# Fitting a helical minibinder to a sulfur carrier's tail

A glycine-rich tail gives a binder few side chains to grip, so much of the recognition must fall on backbone. The molybdopterin synthase sulfur carrier subunit from unclassified Acidobacteriota posed that problem, with its tail lying beside a patch of aromatic and charged residues.

Target sequence: MAPVSQTVRVKVLFFGRLKDVLGHSEEFLDLADASTIEELFALYAARIPELAKYRSSVVASRNEEFASWDTPLRSGDEVAFLPPVSGG

Starting binder, 92 residues: PSEAEIEKAEAIERIAEGIEETMAEIRRIIEEGKDYLSEDDIATLREMLKDLRFAYEDVQGGRALEYWDFQLDMTDLNVYKLWIKLEEAKAQ

Predicted starting complex, target first:
Amino acid sequence: MAPVSQTVRVKVLFFGRLKDVLGHSEEFLDLADASTIEELFALYAARIPELAKYRSSVVASRNEEFASWDTPLRSGDEVAFLPPVSGG
Amino acid sequence: PSEAEIEKAEAIERIAEGIEETMAEIRRIIEEGKDYLSEDDIATLREMLKDLRFAYEDVQGGRALEYWDFQLDMTDLNVYKLWIKLEEAKAQ
């Protein structure tokens, strides 16, 4: 029996003005096994280049706890991206 | 309603009211500051207003309350700094 390619399914939440940049506030996404929060954000930035400029100011969370960008993801995780209010 | 539901509703109301008050203050500074503040300062204030409108939507939905409460505190400090800058420019 050949192995099936491994994916993880996560819920991705966008807060603040990121809702406007993405056009919606949440979605589900399938990722390669062991994908990190940073890799997840990069997939969105590849689709929507404007998003890349937010990378340095956005806070990431996993399952309602702030998380480092190198945090690996598992099926059922909820990942949130929270932008600051602009100060310039 | 449970005690937790009441506390959440009260937090929503408090934070949403704070956002509305800060937005009103920003609008006043923009209006008064058109002849005194730089284009960049006015643009910053307009971006703050846009960000707060989206934050308000999150708060009204009960989303990220503690995060937006903290962000509102930081925003109030930044708004105060711009208000000082406006008052200094008017004194020139």

All structures, and every gain, loss or preservation of binding, were computed rather than measured. The binder began with helix 2 against the target's G16, R17, K19, D20 and tail, and helix 3 along target residues L82 to V85. Each variant was built on the running best, initially this starting binder.

## T44I and L52G

On binder helix 2, T44 rested against the target's G87, and L52 against its V85. The variant's predicted interaction lost a great deal of strength against the running best. No reliable pose emerged, but glycine removes a hydrophobic side chain and tends to loosen a helix, so L52G was a plausible contributor.

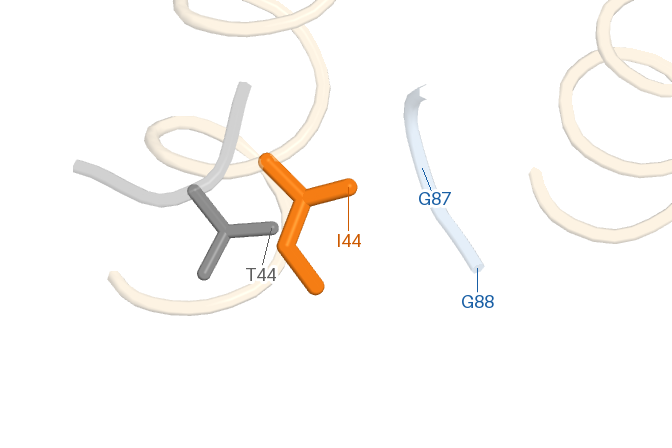
T44I beside target G87 and G88, with the old side chain gray, the new one orange and target residues blue. The close-ups each come from a single predicted structure, whose polar contacts are dashed; some don't hold up in repeat predictions, and the text doesn't count them.

## L52F and F54L

Binder L52 touched target V85, while binder F54 lay across the target's G16, R17 and D20, its backbone hydrogen-bonded to K19. Together the edits probably impaired binding severely. The complex could not be modelled with confidence, leaving crowding at position 52 and loss of the ring at 54 as possible causes.

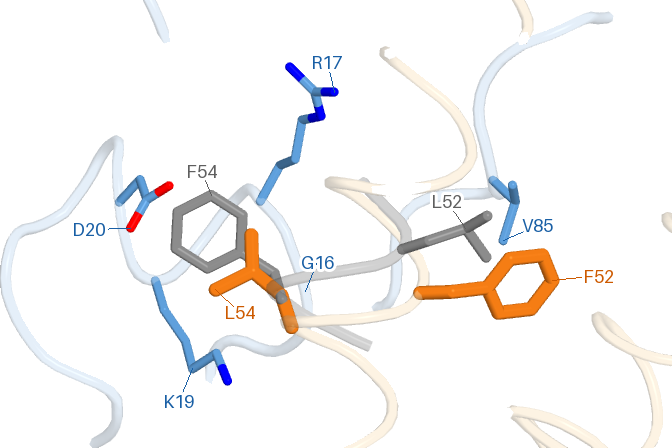
F54L and L52F with target G16, R17, K19, D20 and V85.

## F54L and Q71E

The same replacement of F54 came with an edit to binder Q71, which met target P84 and hydrogen-bonded to the V85 backbone. Computed binding came out weaker than for the running best. Both new residues kept the old contacts, and E71 added packing against target V85, but binder T44 and K50 slipped off target G87 and R17, respectively. Helix 2 may have sat less snugly.

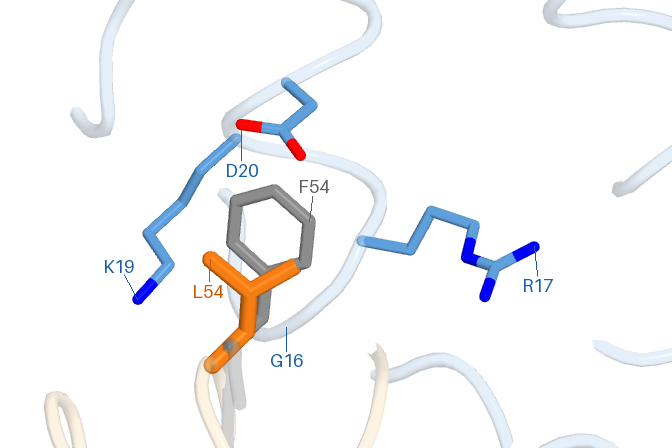
F54L with target G16, R17, K19 and D20.

## M48T, F54W and Q71V

Binder M48 only grazed the target's tail, F54 covered the patch around target G16, and Q71 held the tail's backbone. In silico, affinity declined sharply relative to the running best, and no dependable pose was found. Valine cannot make glutamine's side-chain hydrogen bond, and tryptophan may have been too bulky.

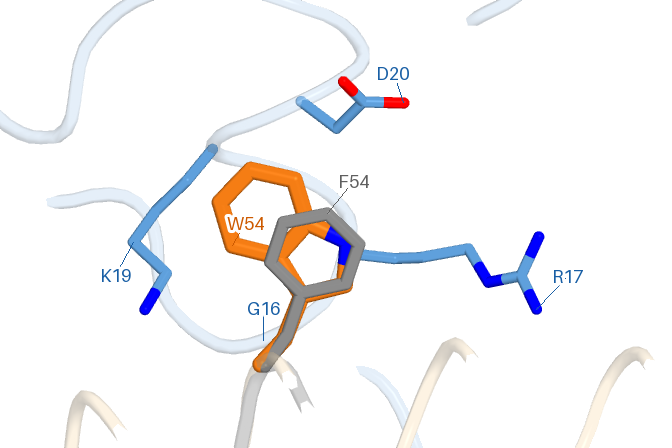
F54W, laid onto the earlier design's pose, with target G16, R17, K19 and D20.

## R28A and Q60E

Neither R28 on binder helix 1 nor Q60 on helix 2 touched the target consistently. Introducing the pair was predicted to raise binding, and both edits were carried forward. The new residues also lacked steady contacts, so the interface offered no direct explanation. A more negative binder might better complement the target's R17 and K19.

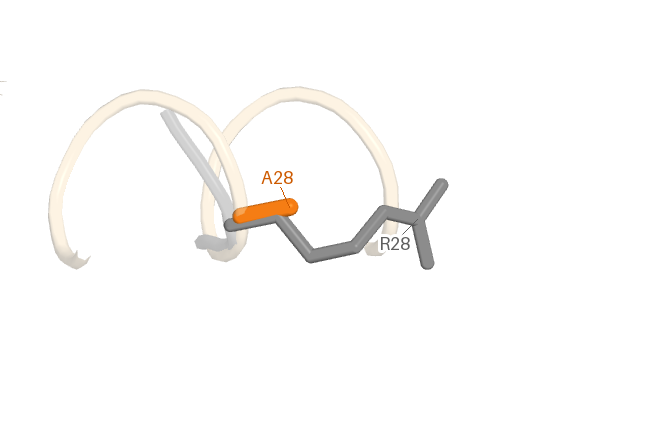
R28A, with no target residue close enough to draw.

## E47Y, D58F, T75L and N78H

Binder E47 and D58 formed salt bridges with target R17 and K19, respectively, and D58 also engaged target F15 and the G16 backbone. Binder T75 touched target V85, while N78 brushed the terminal glycines. These edits lowered predicted affinity drastically. The pose was uncertain, but losing both carboxylates opposite basic residues was a likely cost.

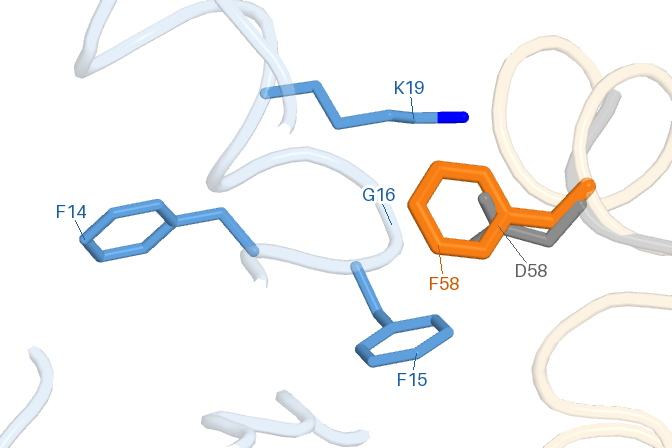
D58F, laid onto the earlier design's pose, with target F14, F15, G16 and K19.

## M48V, K50Q, F54M and E57G

In the running best, M48 contacted target V85, K50 and F54 both met target R17, and E57 paired with target K19. The modelled interaction lost much of its strength, with no trustworthy placement of the binder. A missing salt bridge, a missing ring and a glycine within helix 2 could each have contributed.

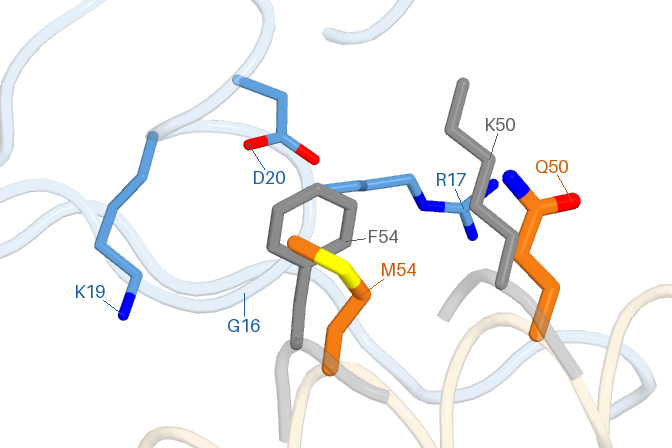
F54M and K50Q with target G16, R17, K19 and D20.

## D51A, F54L, R63E and Y67T

Binder D51 linked target R17 to S86 in the tail, and F54 covered target G16. Binder R63 engaged target F14 and F15, while Y67 lay against target F66, L82 and P83. The edits probably impaired binding badly. Without a credible pose, I could only infer that too much packing and hydrogen bonding had gone at once.

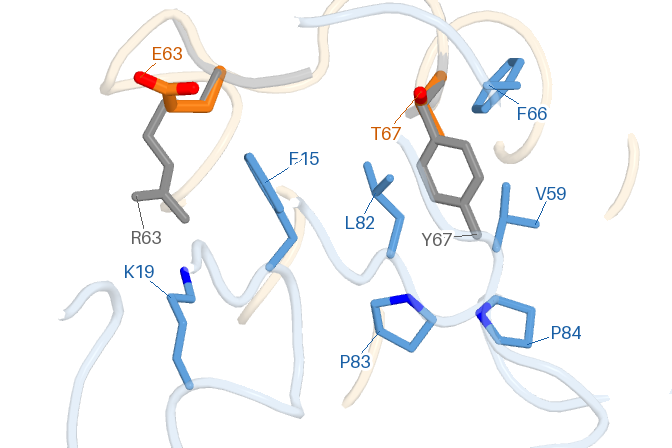
Y67T and R63E, laid onto the earlier design's pose, with target residues including F15, K19, F66, L82 and P83.

## A16I and T75V

Binder A16, on helix 1, had no regular target partner, whereas T75 touched target V85. Computed binding came out far weaker than for the running best. No confident arrangement was available to explain so large a loss, though isoleucine might have disturbed the binder's own packing.

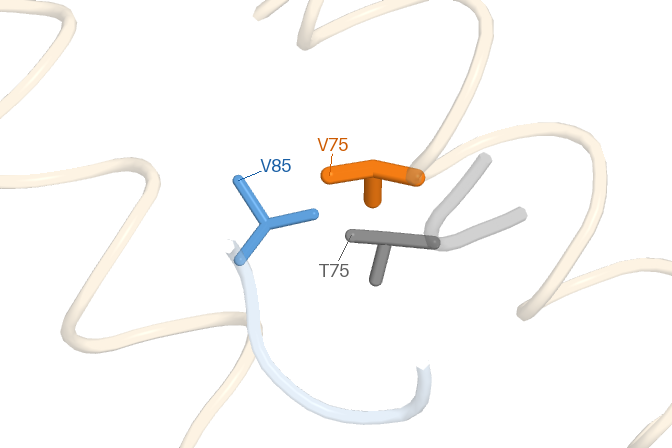
T75V with target V85.

## E3P, Y56K and D76A

These binder residues, one on each helix, made no lasting target contact. In silico, affinity was on par with the running best, and the edits were not kept. The replacements likewise stayed off the target. Binder Y67 lost its contact with target F66, apparently at little net cost.

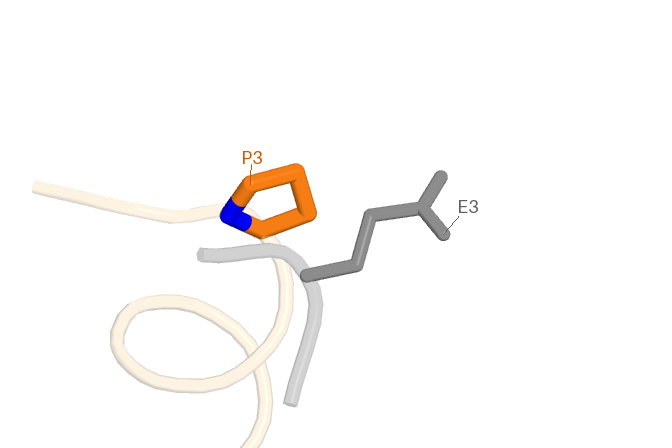
E3P, with no target residue near enough to show.

## E10R, I19L, D40E and G61A

E10 and I19 sat on binder helix 1, and D40 and G61 on helix 2, all without steady target contacts. Introducing these edits was predicted to raise binding, and the variant became the running best. No new contacts accounted for this. Alanine, glutamate and leucine favor helices more than the residues they replaced, so the fold may have been steadier.

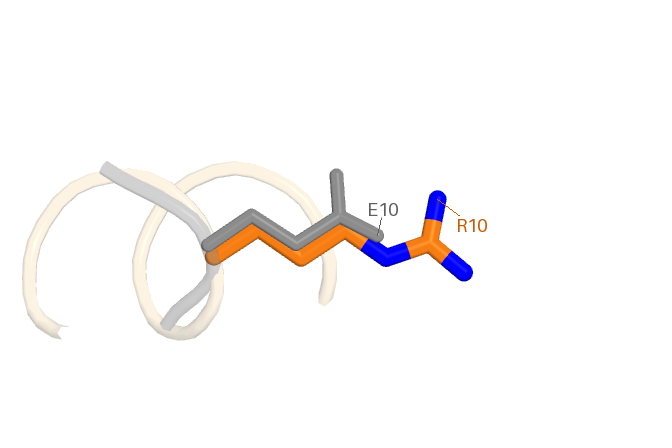
E10R, with no target residue close enough to draw.

## K50Q, L52W and F54E

Binder K50 lay against the like-charged target R17, L52 against target V85, and F54 across target G16, R17 and D20. The edits cut predicted affinity steeply. W52 still met target V85 and Q50 only skimmed target D20, but E54 put a negative charge near that aspartate, suggesting repulsion. Binder E47 also lost its backbone hydrogen bond to target R17, and T75 came off target V85.

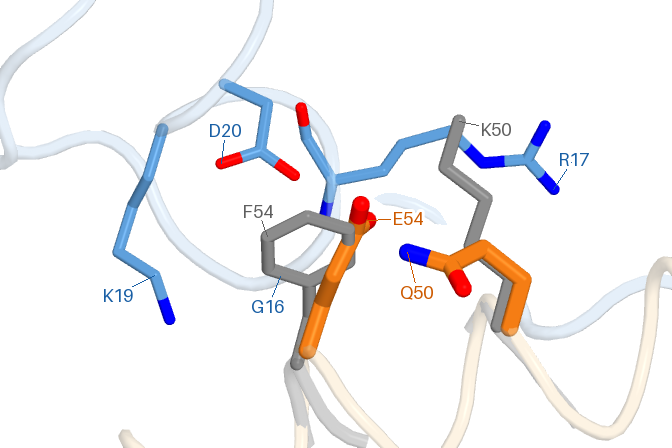
F54E and K50Q with target G16, R17, K19 and D20.

## K50E, T75A and I84V

Binder K50 still faced target R17 and T75 touched target V85, while I84 on helix 3 had no steady partner. The modelled interaction gained strength over the running best, and all three edits were kept.

E50 stayed against target R17 without the like-charge conflict, although no salt bridge appeared. A75 only grazed target V85, while binder M48 and N78 gained packing against target G87, and W68 against target P83. Relieved repulsion and more room for the tail were both plausible reasons, but neither was isolated.

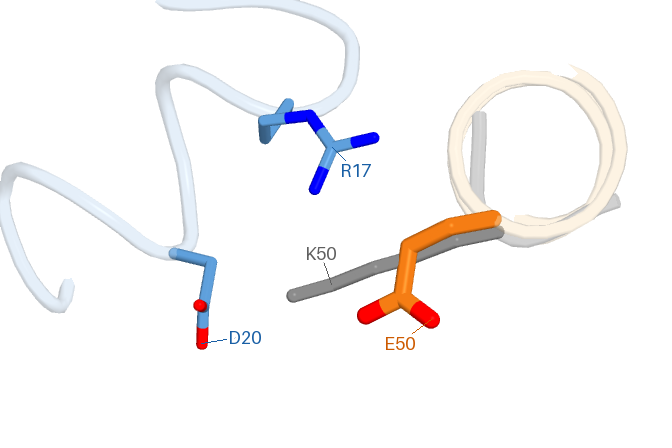
K50E with target R17 and D20.

## A64V and V79A

A64, in a binder loop, touched target F15, and V79 on helix 3 made no consistent target contact. The pair probably impaired binding. V64 reached target L82 as well as F15, but binder R63 lost its hydrogen bond to the target's F14 backbone, and Y67 left target F66. The extra bulk may have displaced its neighbors.

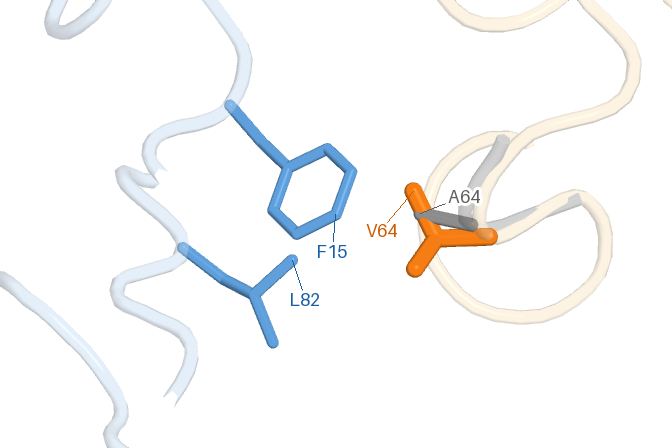
A64V with target F15 and L82.

## F54L, D58L and R63K

Binder F54, D58 and R63 together covered much of the target stretch from F14 to D20. Computed binding came out much weaker than for the running best, with no convincing pose. Leucine could not reproduce D58's salt bridge to target K19 or its hydrogen bond to G16, which may explain part of the loss.

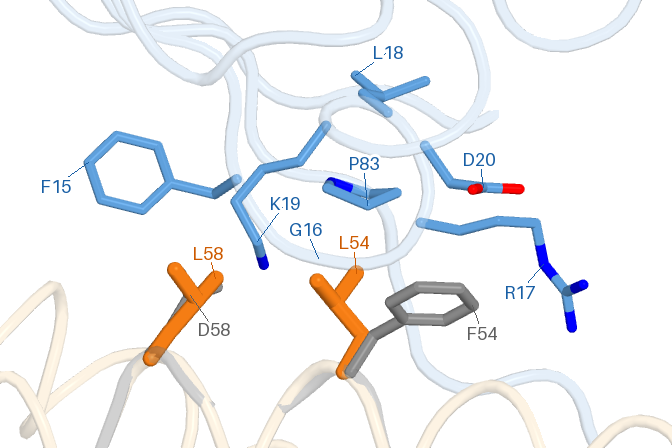
F54L and D58L, laid onto the earlier design's pose, with target residues including F15, G16, R17, K19 and D20.

## E57G, Y67V and N78Q

Binder E57 paired with target K19, Y67 hydrogen-bonded to the target backbone at L82 and P83, and N78 now did so at G87. Introducing these edits was predicted to lower binding greatly. The binder's position was unresolved, but glycine and valine could not supply the lost polar groups, a likely reason.

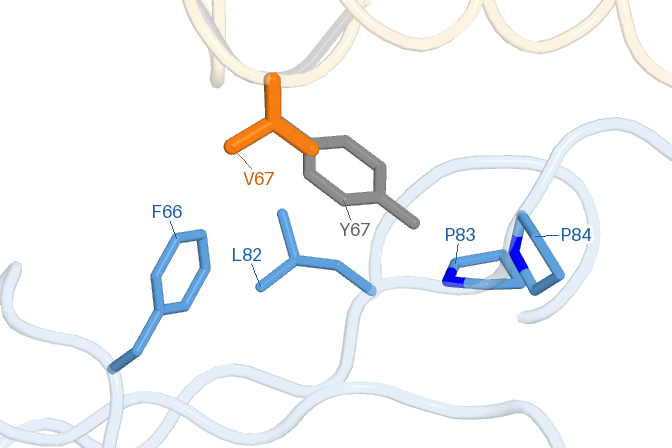
Y67V, laid onto the earlier design's pose, with target F66, L82, P83 and P84.

## T44G, M48Q, D51N and A75L

Binder T44 and M48 rested on target G87, D51 engaged target R17, V85 and S86, and A75 scarcely reached V85. These edits lowered predicted affinity by a wide margin. G44 and Q48 largely let go of the tail, and N51 made only a hydrogen bond to target R17. L75 packed against target V85 and S86, and binder E50 gained a salt bridge to R17, but these gains apparently could not replace the original grip.

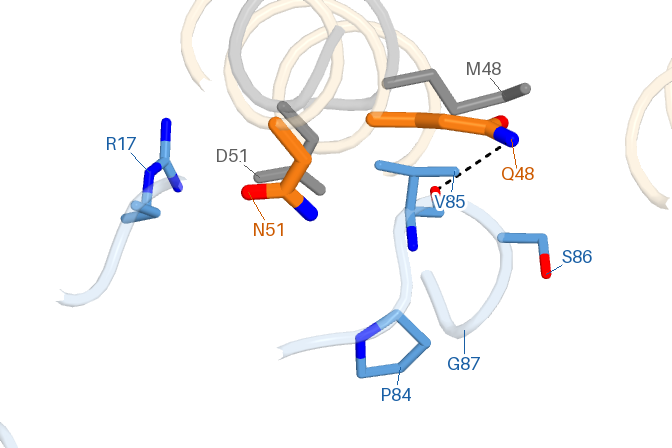
D51N and M48Q with target R17, P84, V85, S86 and G87.

## The combined edits

The overall best carried R28A, Q60E, E10R, I19L, D40E, G61A, K50E, T75A and I84V. Its predicted binding was far better than the starting binder's, and its interface was modelled confidently.

Final sequence: PSEAEIEKARAIERIAEGLEETMAEIRAIIEEGKDYLSEEDIATLREMLEDLRFAYEDVEAGRALEYWDFQLDMADLNVYKLWVKLEEAKAQ

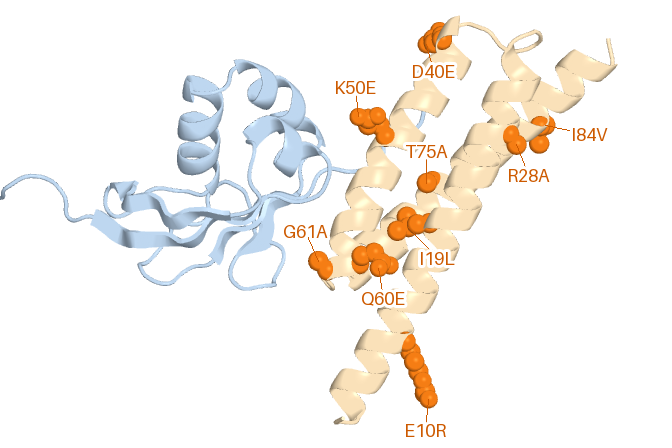
The final complex, with the target pale blue, the binder pale orange and side chains that differ from the start as orange spheres.

## What this target wants

The predictions favored acidic binder residues opposite the target's basic pair: E47 and D51 for R17, and E57 and D58 for K19. The best design also had glutamate instead of lysine at position 50. Phenylalanine suited binder position 54, over target G16, although every replacement came with other edits, as was true at all positions.

Along the tail, the favored design used binder D51, Y67, Q71 and N78 to hydrogen-bond to exposed backbone. Binder L52 and W68 gave target V85 hydrophobic cover, T44 and M48 met target G87, and position 75 was small. In the binder's loop, R63 and a compact A64 lay against target F15.

The predictions argued against removing the salt-bridging carboxylates, shortening Y67, placing an acid beside target D20, crowding the loop or putting glycine on the contact face of helix 2. They favored preserving the main contacts while adjusting charge and helix propensity around them, including at positions with no steady target contact.